# Antibody Fv variants against a Desulfovibrio MmcQ/YjbR family DNA-binding protein

Target sequence: MPARGAILAYVREKFGTEPEYPWARYPHYAVLRHQQGRKWYALIMDVPPDRLGLAGDGPVEIINLKSDGALDLLISGTPGILPAYHMDKRHWVSILLDGGITPEELFALIDASHALTGGRAGGPRRHRMPLAK

Starting Fv: VH: QVQLQQSGPRLVRPSQTLSLTCAISGDSVSKSFVIWNWIRQSPSRGLEWLGYTIYLLGWLNDYAVSVKSRITVNPDTSRNQFTLQLNSVTPEDTALYYCARFEDAEVEEYWGQGTLVTVSS VL: QSALTQPASVSGSPGQSITISCTGTSSNIGANDRVSWYQQHPDKAPKVLLYYVNVLASGVSSRFSGSKSGNTASLTISGLQAEDQADYHCSSLDSSGRTVFGGGTKLTVL

Backbone model:
């Protein structure tokens, strides 16, 4: 199961992302955004399980990711993927970090969210070859 | 798509409460992490942020220090709108009032059309 | 009193570049990158031009650009055009997460 620390290490290494914590009342809400353009591509948060329609006492960790038009297939086909918690449900999904997703599956979804939010251009300027760095 | 339509009285007497409404279309007032603001503008003070409401795990508010004792910003989920109440108004509260929506996730901002409110006997 | 200081007016000729400054403190402009710039024509609501110091809002010309150094943010308009004649406002977040505005700058295109 991917831990928050593993996710943060992954995005730092791959995208150069440092998490931001914009709300003092929710010190564990981590915004992951592009360095250029500043759009969010992920939000990690701890929420009461009843806000997600789940049983249990302690907060659960989720990551919110943007997805394209395959949301219904993702929700129905992958354990721990839920309709977005209060974000635009047509474009976002919530993923339980302890809900059975593997690190490989989660990182693929993070990469997809990053690509989708990276300005939609998808052109050579936005697709950097590793050798060009 | 997202539009903000303002309504409310244009004349308010001193010592009364100024109440304005911002109706939302193309979005929900209860969408998390979206900031619903009231801002006013006068020739003497320029643009002045007054306060906001935001939904995170619950509703939170914050207000400018200059009006904090007199202001309330409330969401109304049943009508998909949010309101400004400013108590005990004086002629110094005469201004053009705007509501505004800031969505940080998409780096987007929408403003209402503005409501000129005169506070006068 | 405006928390952020802008010049009251600036002028330029068509085709020139002009820069409008916005000076705050270490508690707002110096504390974070939440700086926005707005254009306001007479009798219109403010229209956001830039977010986060230098991110262009959708549909805004790349003739507008922004920067920040220390406690001062700057808006630059290159290739000045007659329709750029307007009021310009800056905003920032203070250390308490509250929005503060500059006093505004009237740009005249000569």
């Amino acid at each position: 199961m991917p831990a928050r620390g593993a996710i943060l290490a992954y995005v730092r290494e791959k995208f150069g992302t440092e998490p931001e914590y914009p709300w003092a009342r929710y010190p564990h809400y981590a915004v992951l955004r592009h360095q250029q353009g500043r759009k969010w591509y992920a939000l990690i948060m701890d929420v009461p399980p009843d806000r997600l329609g789940l049983a249990g006492d302690g907060p659960v960790e989720i990551i919110n990711l943007k997805s394209d038009g395959a949301l219904d297939l993702l929700i129905s086909g992958t354990p721990g993927i839920l309709p977005a918690y209060h974000m635009d449900k047509r474009h976002w999904v919530s993923i339980l970090l302890d809900g059975g997703i593997t690190p490989e599956e989660l990182f693929a979804l993070i990469d997809a969210s990053h690509a989708l939010t990276g300005g939609r251009a998808g052109g050579p300027r936005r697709h950097r070859m590793p050798l060009a760095k | 798509q997202v539009q903000l339509q303002q309504s409310g009285p244009r004349l308010v007497r001193p010592s009364q409460t100024l109440s304005l409404t911002c109706a939302i279309s193309g979005d929900s007032v209860s969408k998390s992490f979206v900031i619903w603001n009231w801002i006013r503008q006068s020739p003497s003070r320029g643009l002045e942020w007054l306060g906001y409401t935001i939904y995170l795990l619950g509703w939170l508010n914050d207000y400018a220090v200059s009006v904090k004792s007199r202001i309330t910003v409330n969401p109304d989920t049943s009508r998909n709108q949010f309101t400004l109440q400013l108590n005990s108004v004086t002629p110094e509260d005469t201004a053009l009032y705007y509501c505004a929506r800031f969505e940080d996730a998409e780096v987007e901002e929408y403003w209402g059309q503005g409501t000129l409110v005169t506070v006068s006997s | 009193q405006s928390a952020l200081t802008q010049p009251a007016s600036v002028s330029g000729s068509p085709g020139q570049s002009i820069t409008i400054s916005c000076t705050g403190t270490s508690s707002n402009i110096g504390a974070n990158d939440r700086v926005s710039w707005y254009q306001q024509h007479p009798d219109k609501a403010p229209k956001v031009l830039l977010y986060y110091v230098n991110v262009l809002a959708s549909g805004v010309s790349s003739r507008f650009s922004g920067s920040k150094s220390g406690n001062t943010a700057s808006l630059t308009i290159s290739g000045l055009q007659a329709e750029d004649q307007a009021d310009y406002h800056c905003s920032s977040l203070d250390s308490s997460g509250r929005t503060v505005f500059g006093g505004g700058t009237k740009l005249t295109v000569l």

The site combines a hydrophobic patch (W23, Y29, W40, L43, M45, M87) with basic residues including R25, R33, K39, R51 and K66. Binder residues are marked HC (heavy chain) or LC (light chain), and unmarked residues are the target's. Numbering is sequential along each chain.

In the starting design, the first lead, HC F33 in CDR-H1 covers the patch, CDR-H2 lies against Y26, CDR-H3 runs along R38 to W40, and CDR-L2 touches G37 and R38. All structures and outcomes come from a prediction model, and real binding may differ.

## Trial 1: HC S32A + HC F102Y

Predicted binding is improved by HC S32A + HC F102Y, and the pair becomes the current lead. HC A32 still rests against H86 but loses their backbone hydrogen bond, while HC Y102 in CDR-H3, like the phenylalanine, makes no steady contact. The benefit may be indirect: the HC L56 backbone now bonds to H86, and HC E106 gains a salt bridge with K39.

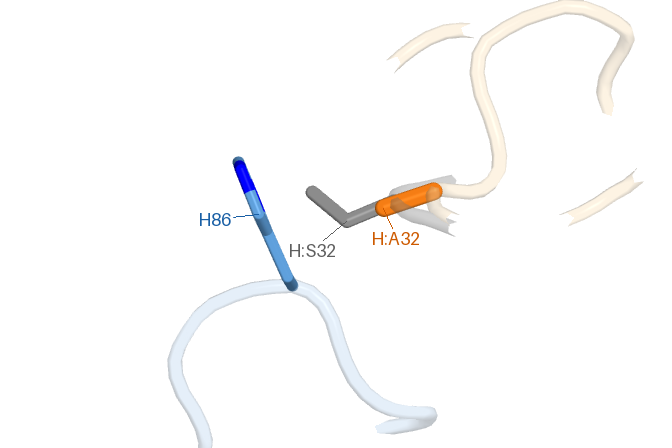
HC S32A beside H86, with the old side chain gray, the new one orange and the target blue. Throughout, dashed lines are the polar contacts of just the one model drawn; the text follows the consensus of the predictions, so the two can differ.

## Trial 2: HC A32L + HC L57I + HC A105W

Predicted affinity falls sharply with these three mutations. The Fv cannot be placed reliably, so the new contacts are unknown. Leucine may crowd H86 where HC A32 fitted, but no mutation is isolated.

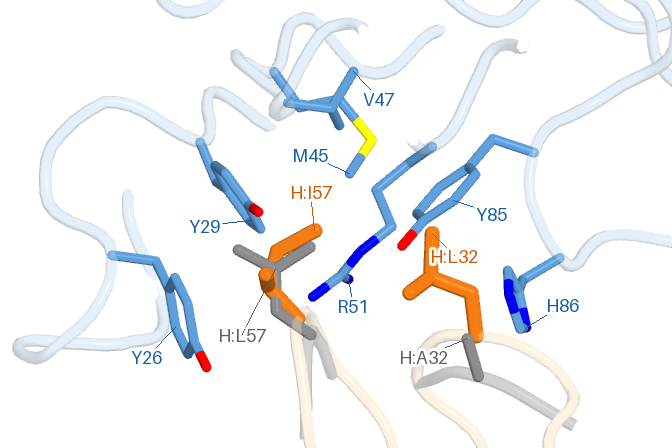
HC L57I and HC A32L near Y26, R51, Y85 and H86.

## Trial 3: HC L56M + HC A105W + HC E106D

This combination leaves predicted binding essentially unchanged and is not kept. HC M56 still lies against W23 and Y26, and HC W105 reaches beyond W40 to M87 and W92. The shorter HC D106 loses the salt bridges with K39 and K66, perhaps cancelling the added packing.

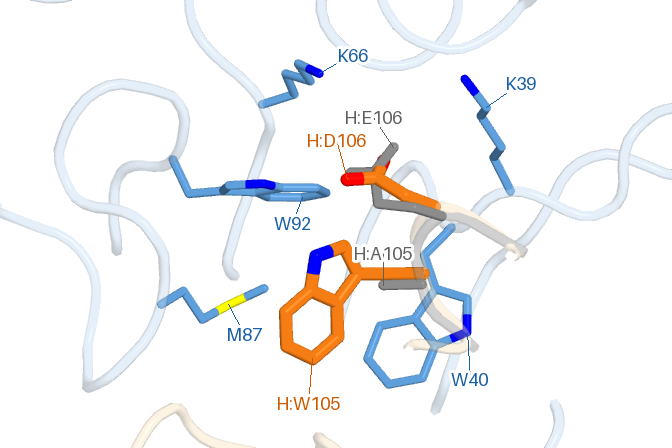
HC A105W and HC E106D with K39, W40, K66, M87 and W92.

## Trial 4: HC F33L + HC V107Y + LC Y52F

Computed binding goes down steeply for this set, and no reliable pose emerges. The mutations remove the aromatic ring from the hydrophobic patch, add bulk beside R38 and K39, and delete the hydroxyl that bonded to R33. Any of these could contribute.

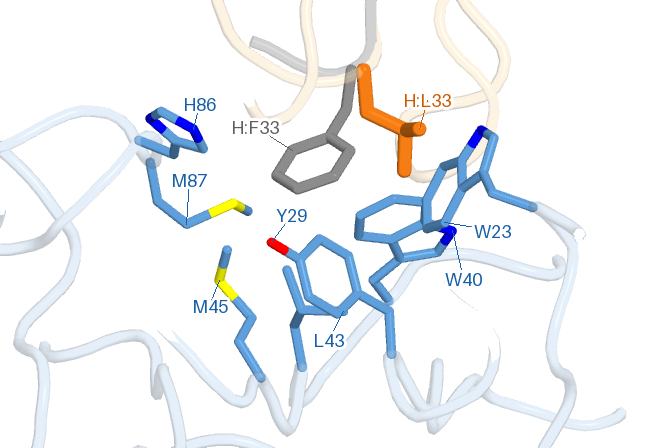
HC F33L, laid onto the earlier design's pose, among W23, W40, L43, M45 and M87.

## Trial 5: HC L56Q + HC V107R

With HC L56Q + HC V107R, predicted affinity is much lower. The complex is too uncertain to read. Plausibly, polar glutamine suits W23 and Y26 less than leucine does, and arginine is repelled by R38 and K39.

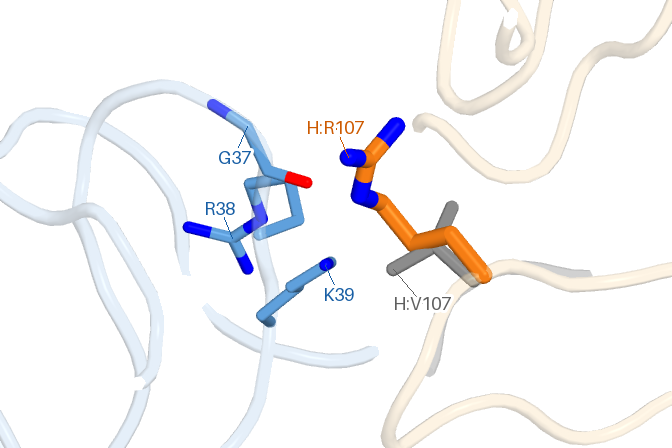
HC V107R beside G37, R38 and K39.

## Trial 6: HC E106A + LC V55H

HC E106A + LC V55H reduces predicted binding. Alanine gives up the salt bridges with K39 and K66, LC H55 contacts R38 where valine met G37, and the pose shifts. The lost charge is a likely cause, though the histidine may share the cost.

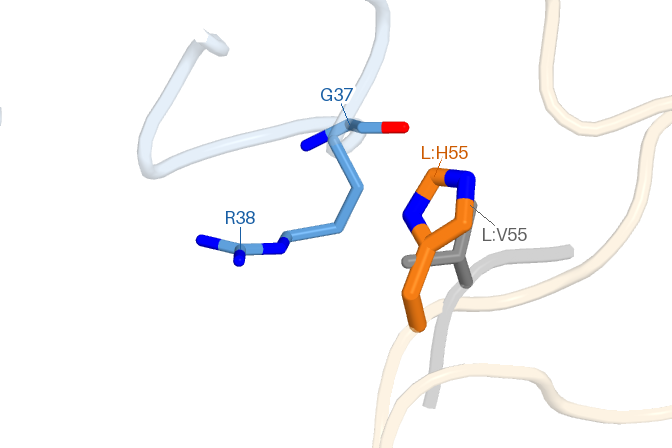
LC V55H next to G37 and R38.

## Trial 7: HC K31N + HC L60V

Predicted affinity rises with HC K31N + HC L60V, and both are carried forward. HC N31 brushes H86, M87 and D88, where lysine had no steady contact, and HC V60 stays against R25. The backbone bond to H86 returns from HC L56 to HC A32. These small changes do not clearly explain the gain.

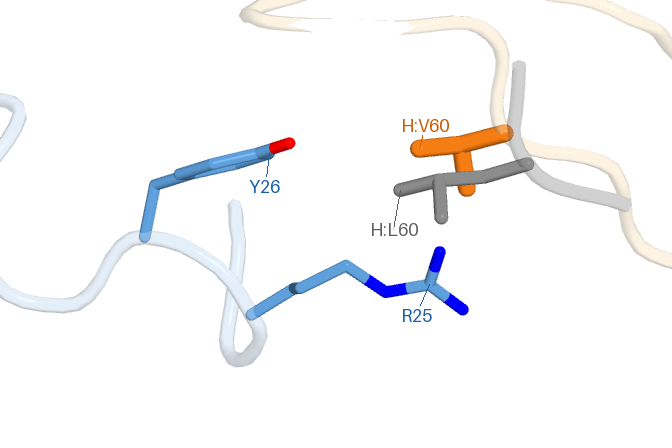
HC L60V beside R25 and Y26.

## Trial 8: HC L57A + HC A105L

Computed binding goes down with this pair. HC A57 keeps Y26 and the backbone bond to R51 but no longer reaches P48 or Y85. HC L105 adds packing against M87 and W92, which apparently does not compensate.

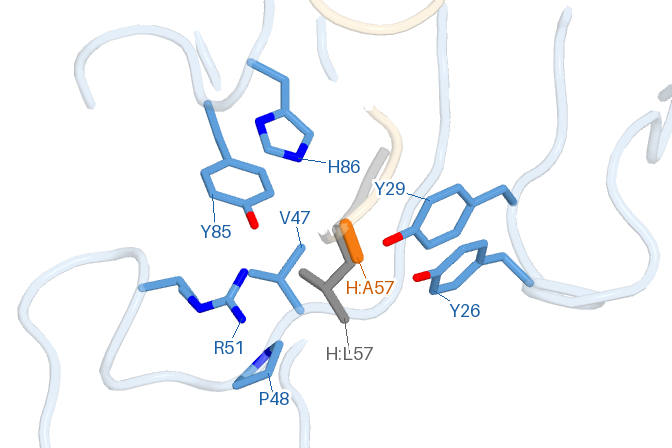
HC L57A with Y26, P48, R51 and Y85.

## Trial 9: HC G58E

HC G58E alone improves predicted binding and joins the current lead. Glycine only grazed Y26, whereas glutamate forms a salt bridge with R25. Giving this arginine an acidic partner in CDR-H2 probably accounts for the gain.

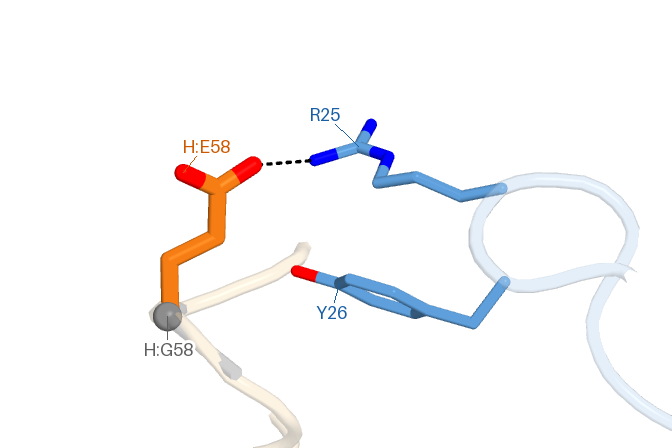
HC G58E near R25 and Y26.

## Trial 10: HC A32Y + HC A105I

Predicted affinity is far lower with both alanines enlarged. HC Y32 reaches M45 but loses the backbone bond with H86, and HC F33 leaves Y29. HC I105 adds M87 and W92, as tryptophan did in trial 3 without a net penalty, so the tyrosine is the stronger suspect.

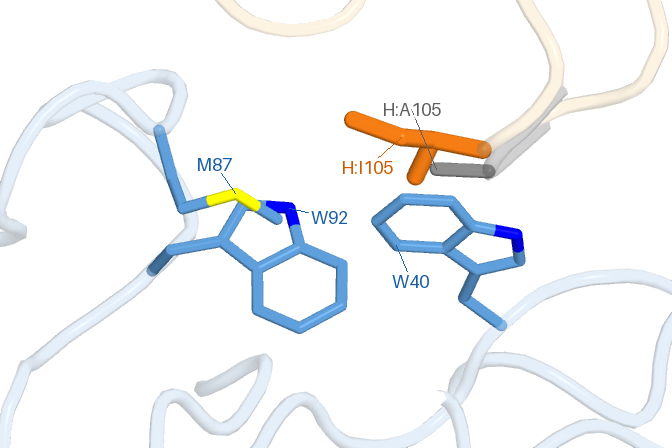
HC A105I with W40, M87 and W92.

## Trial 11: HC V107Y

On its own, HC V107Y greatly reduces predicted binding. Tyrosine gains hydrogen bonds to R33 and the R38 backbone but loses valine's contact with K39. LC R34 now pairs with E20 while also nearing the like-charged R33. The large ring may disturb the fit more than its new bonds repay.

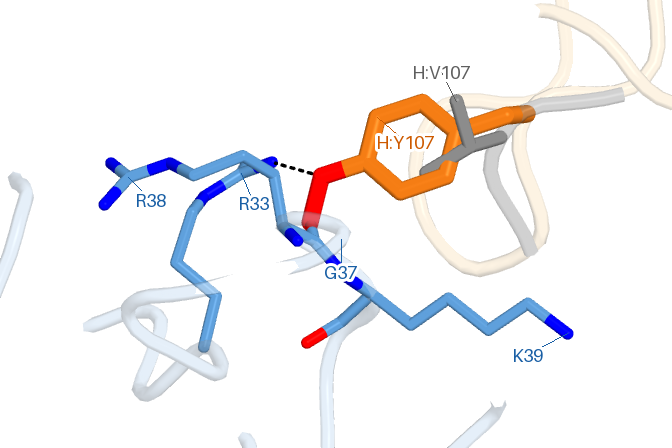
HC V107Y among R33, G37, R38 and K39.

## Trial 12: HC L57V

Predicted binding is about unchanged by HC L57V, so leucine stays. Valine keeps Y26 and trades P48, R51 and Y85 for Y29 and H86, while the pose shifts and HC F33 loses Y29 and M45. The two arrangements seem roughly equivalent.

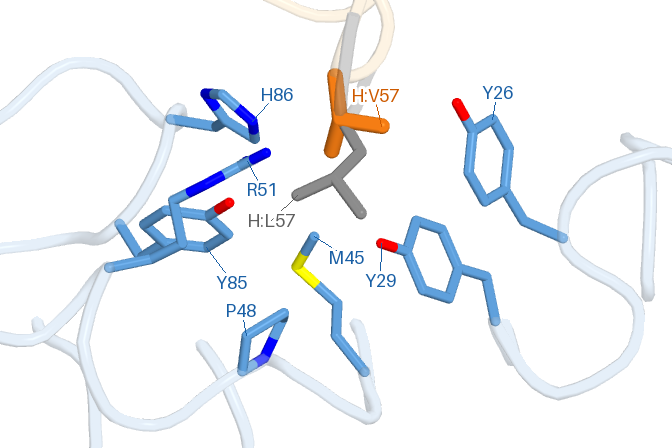
HC L57V with Y26, Y29, P48, R51, Y85 and H86.

## Trial 13: HC Y55L + HC A105E

Computed binding holds about level with this pair, which is not adopted. HC L55 loses most of tyrosine's contact with H86, and HC E105 adds a hydrogen bond to W92. In the shifted pose, HC E58 pairs with R51 instead of R25. Gains and losses appear to balance.

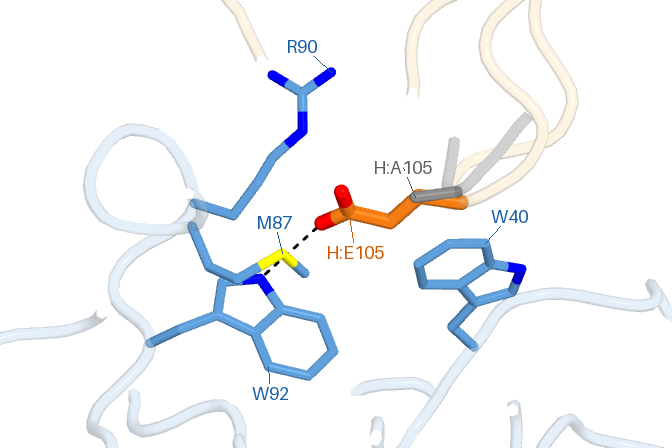
HC A105E near W40, M87, R90 and W92.

## Trial 14: HC L57Q + HC D104N

Predicted affinity falls a long way with these two amides. HC Q57 bonds to Y29 but leaves P48 and Y85. HC N104 still touches W40, yet loses its hydrogen bond there and the salt bridge with R33. That missing charge is a plausible cause, though it is not tested alone.

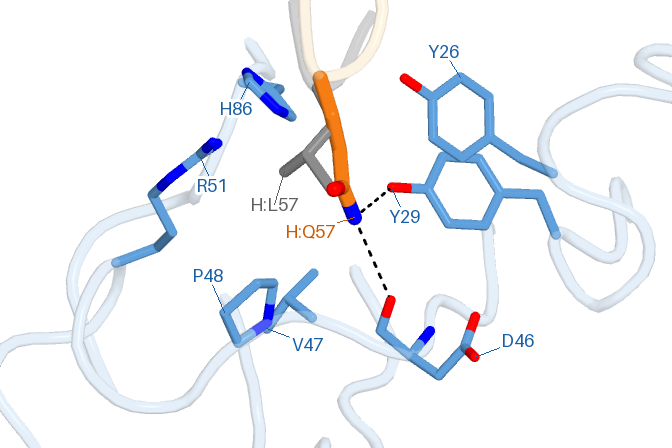
HC L57Q beside Y26, Y29, P48 and R51.

## Trial 15: HC E58R + HC V60I + HC V107I

Together these mutations strongly reduce predicted binding. HC R58 puts a positive charge beside R25 in place of the salt bridge, HC I60 only skims R25 and Y26, and the pose moves. HC I107 retains valine's contacts. Charge reversal is the likeliest explanation, consistent with trial 9.

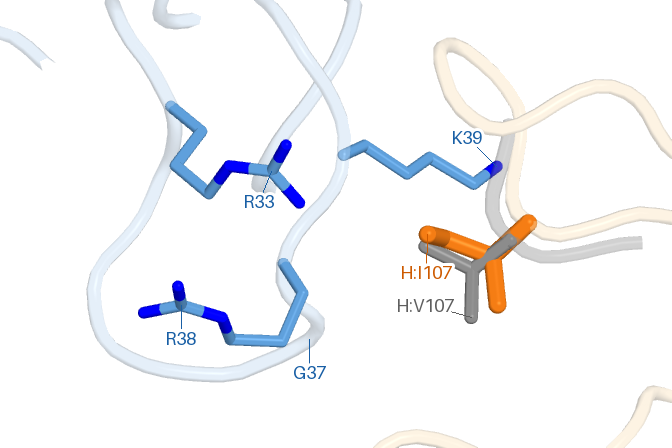
HC V107I with R33, G37, R38 and K39.

## Trial 16: HC Y55L + HC L56I + HC L57D

Computed binding goes up with this CDR-H2 set, which becomes the current lead. HC D57 keeps Y26, forms a salt bridge with R51 and hydrogen-bonds to Y85 and H86. HC I56 adds Y29 to its aromatic neighbors, while HC L55 largely lets go of H86. Aspartate seems well matched to these polar groups, although the credit belongs to the set.

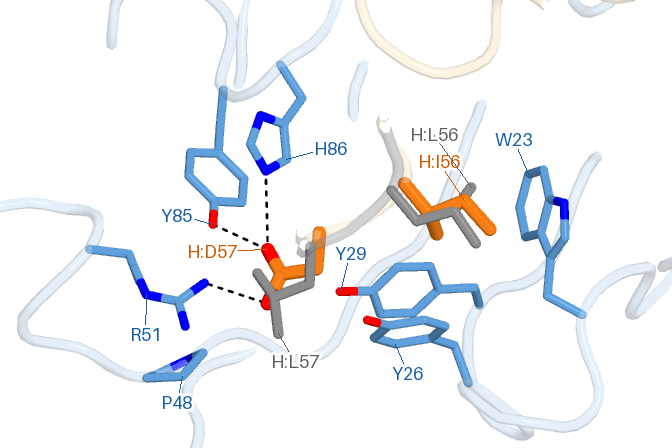
HC L57D and HC L56I among W23, Y26, Y29, R51, Y85 and H86.

## Trial 17: HC F33M + HC I56Y

Predicted affinity is lower with HC F33M + HC I56Y. Methionine exchanges M45 and M87 for Y29 and H86, and tyrosine bonds to W23 but leaves Y29. The salt bridge from HC D57 to R51 and the backbone bond from HC A32 to H86 also disappear, suggesting that both loops fit less well.

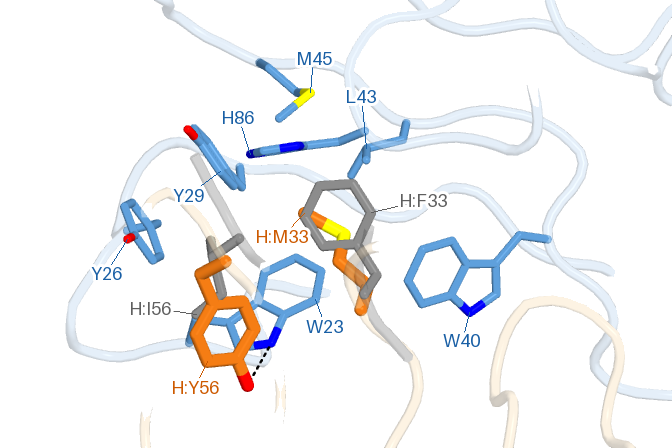
HC F33M and HC I56Y with W23, Y26, Y29, W40 and M45.

## The resulting design

The best design is that of trial 16, with far higher predicted affinity than the start and a confidently modelled interface. It carries HC K31N + HC S32A + HC Y55L + HC L56I + HC L57D + HC G58E + HC L60V + HC F102Y.

Final Fv: VH: QVQLQQSGPRLVRPSQTLSLTCAISGDSVSNAFVIWNWIRQSPSRGLEWLGYTILIDEWVNDYAVSVKSRITVNPDTSRNQFTLQLNSVTPEDTALYYCARYEDAEVEEYWGQGTLVTVSS VL: QSALTQPASVSGSPGQSITISCTGTSSNIGANDRVSWYQQHPDKAPKVLLYYVNVLASGVSSRFSGSKSGNTASLTISGLQAEDQADYHCSSLDSSGRTVFGGGTKLTVL

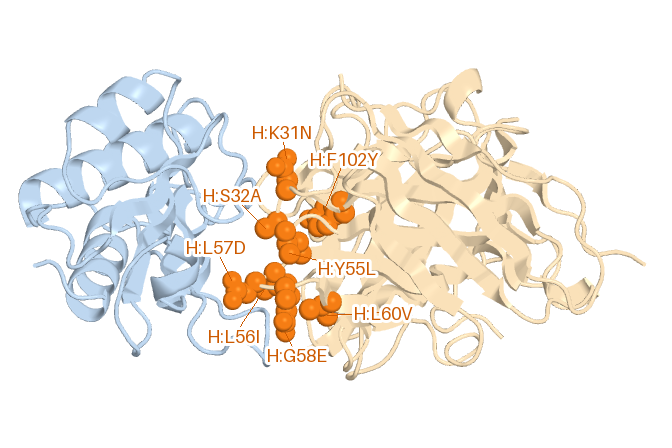
The final complex, with the target pale blue, the binder pale orange and side chains that differ from the start as orange spheres.

## What this target wants from a binder

The predictions favor a hydrophobic center flanked by acids. Phenylalanine at HC 33 covers W23, W40, L43, M45 and M87, and an aliphatic residue at HC 56 meets W23 and Y26. Around them, HC D57 pairs with R51, HC E58 with R25, HC D104 with R33, and HC E106 with K39 and K66. Of these acids, only HC E58 is tested alone.

Alanine at HC 32 suits the close backbone approach to H86, and compact valine at HC 107 suits R38 and K39. HC 105 bonds to W40 through its backbone and appears more tolerant of size. LC Y52 adds a hydrogen bond to R33.

The predictions disfavor tyrosine at HC 107. On the weaker evidence of combined mutations, they also argue against bulk at HC 32, replacing HC F33, neutralizing HC D104 or HC E106, and placing arginine at HC 58 or HC 107 beside the target's basic residues.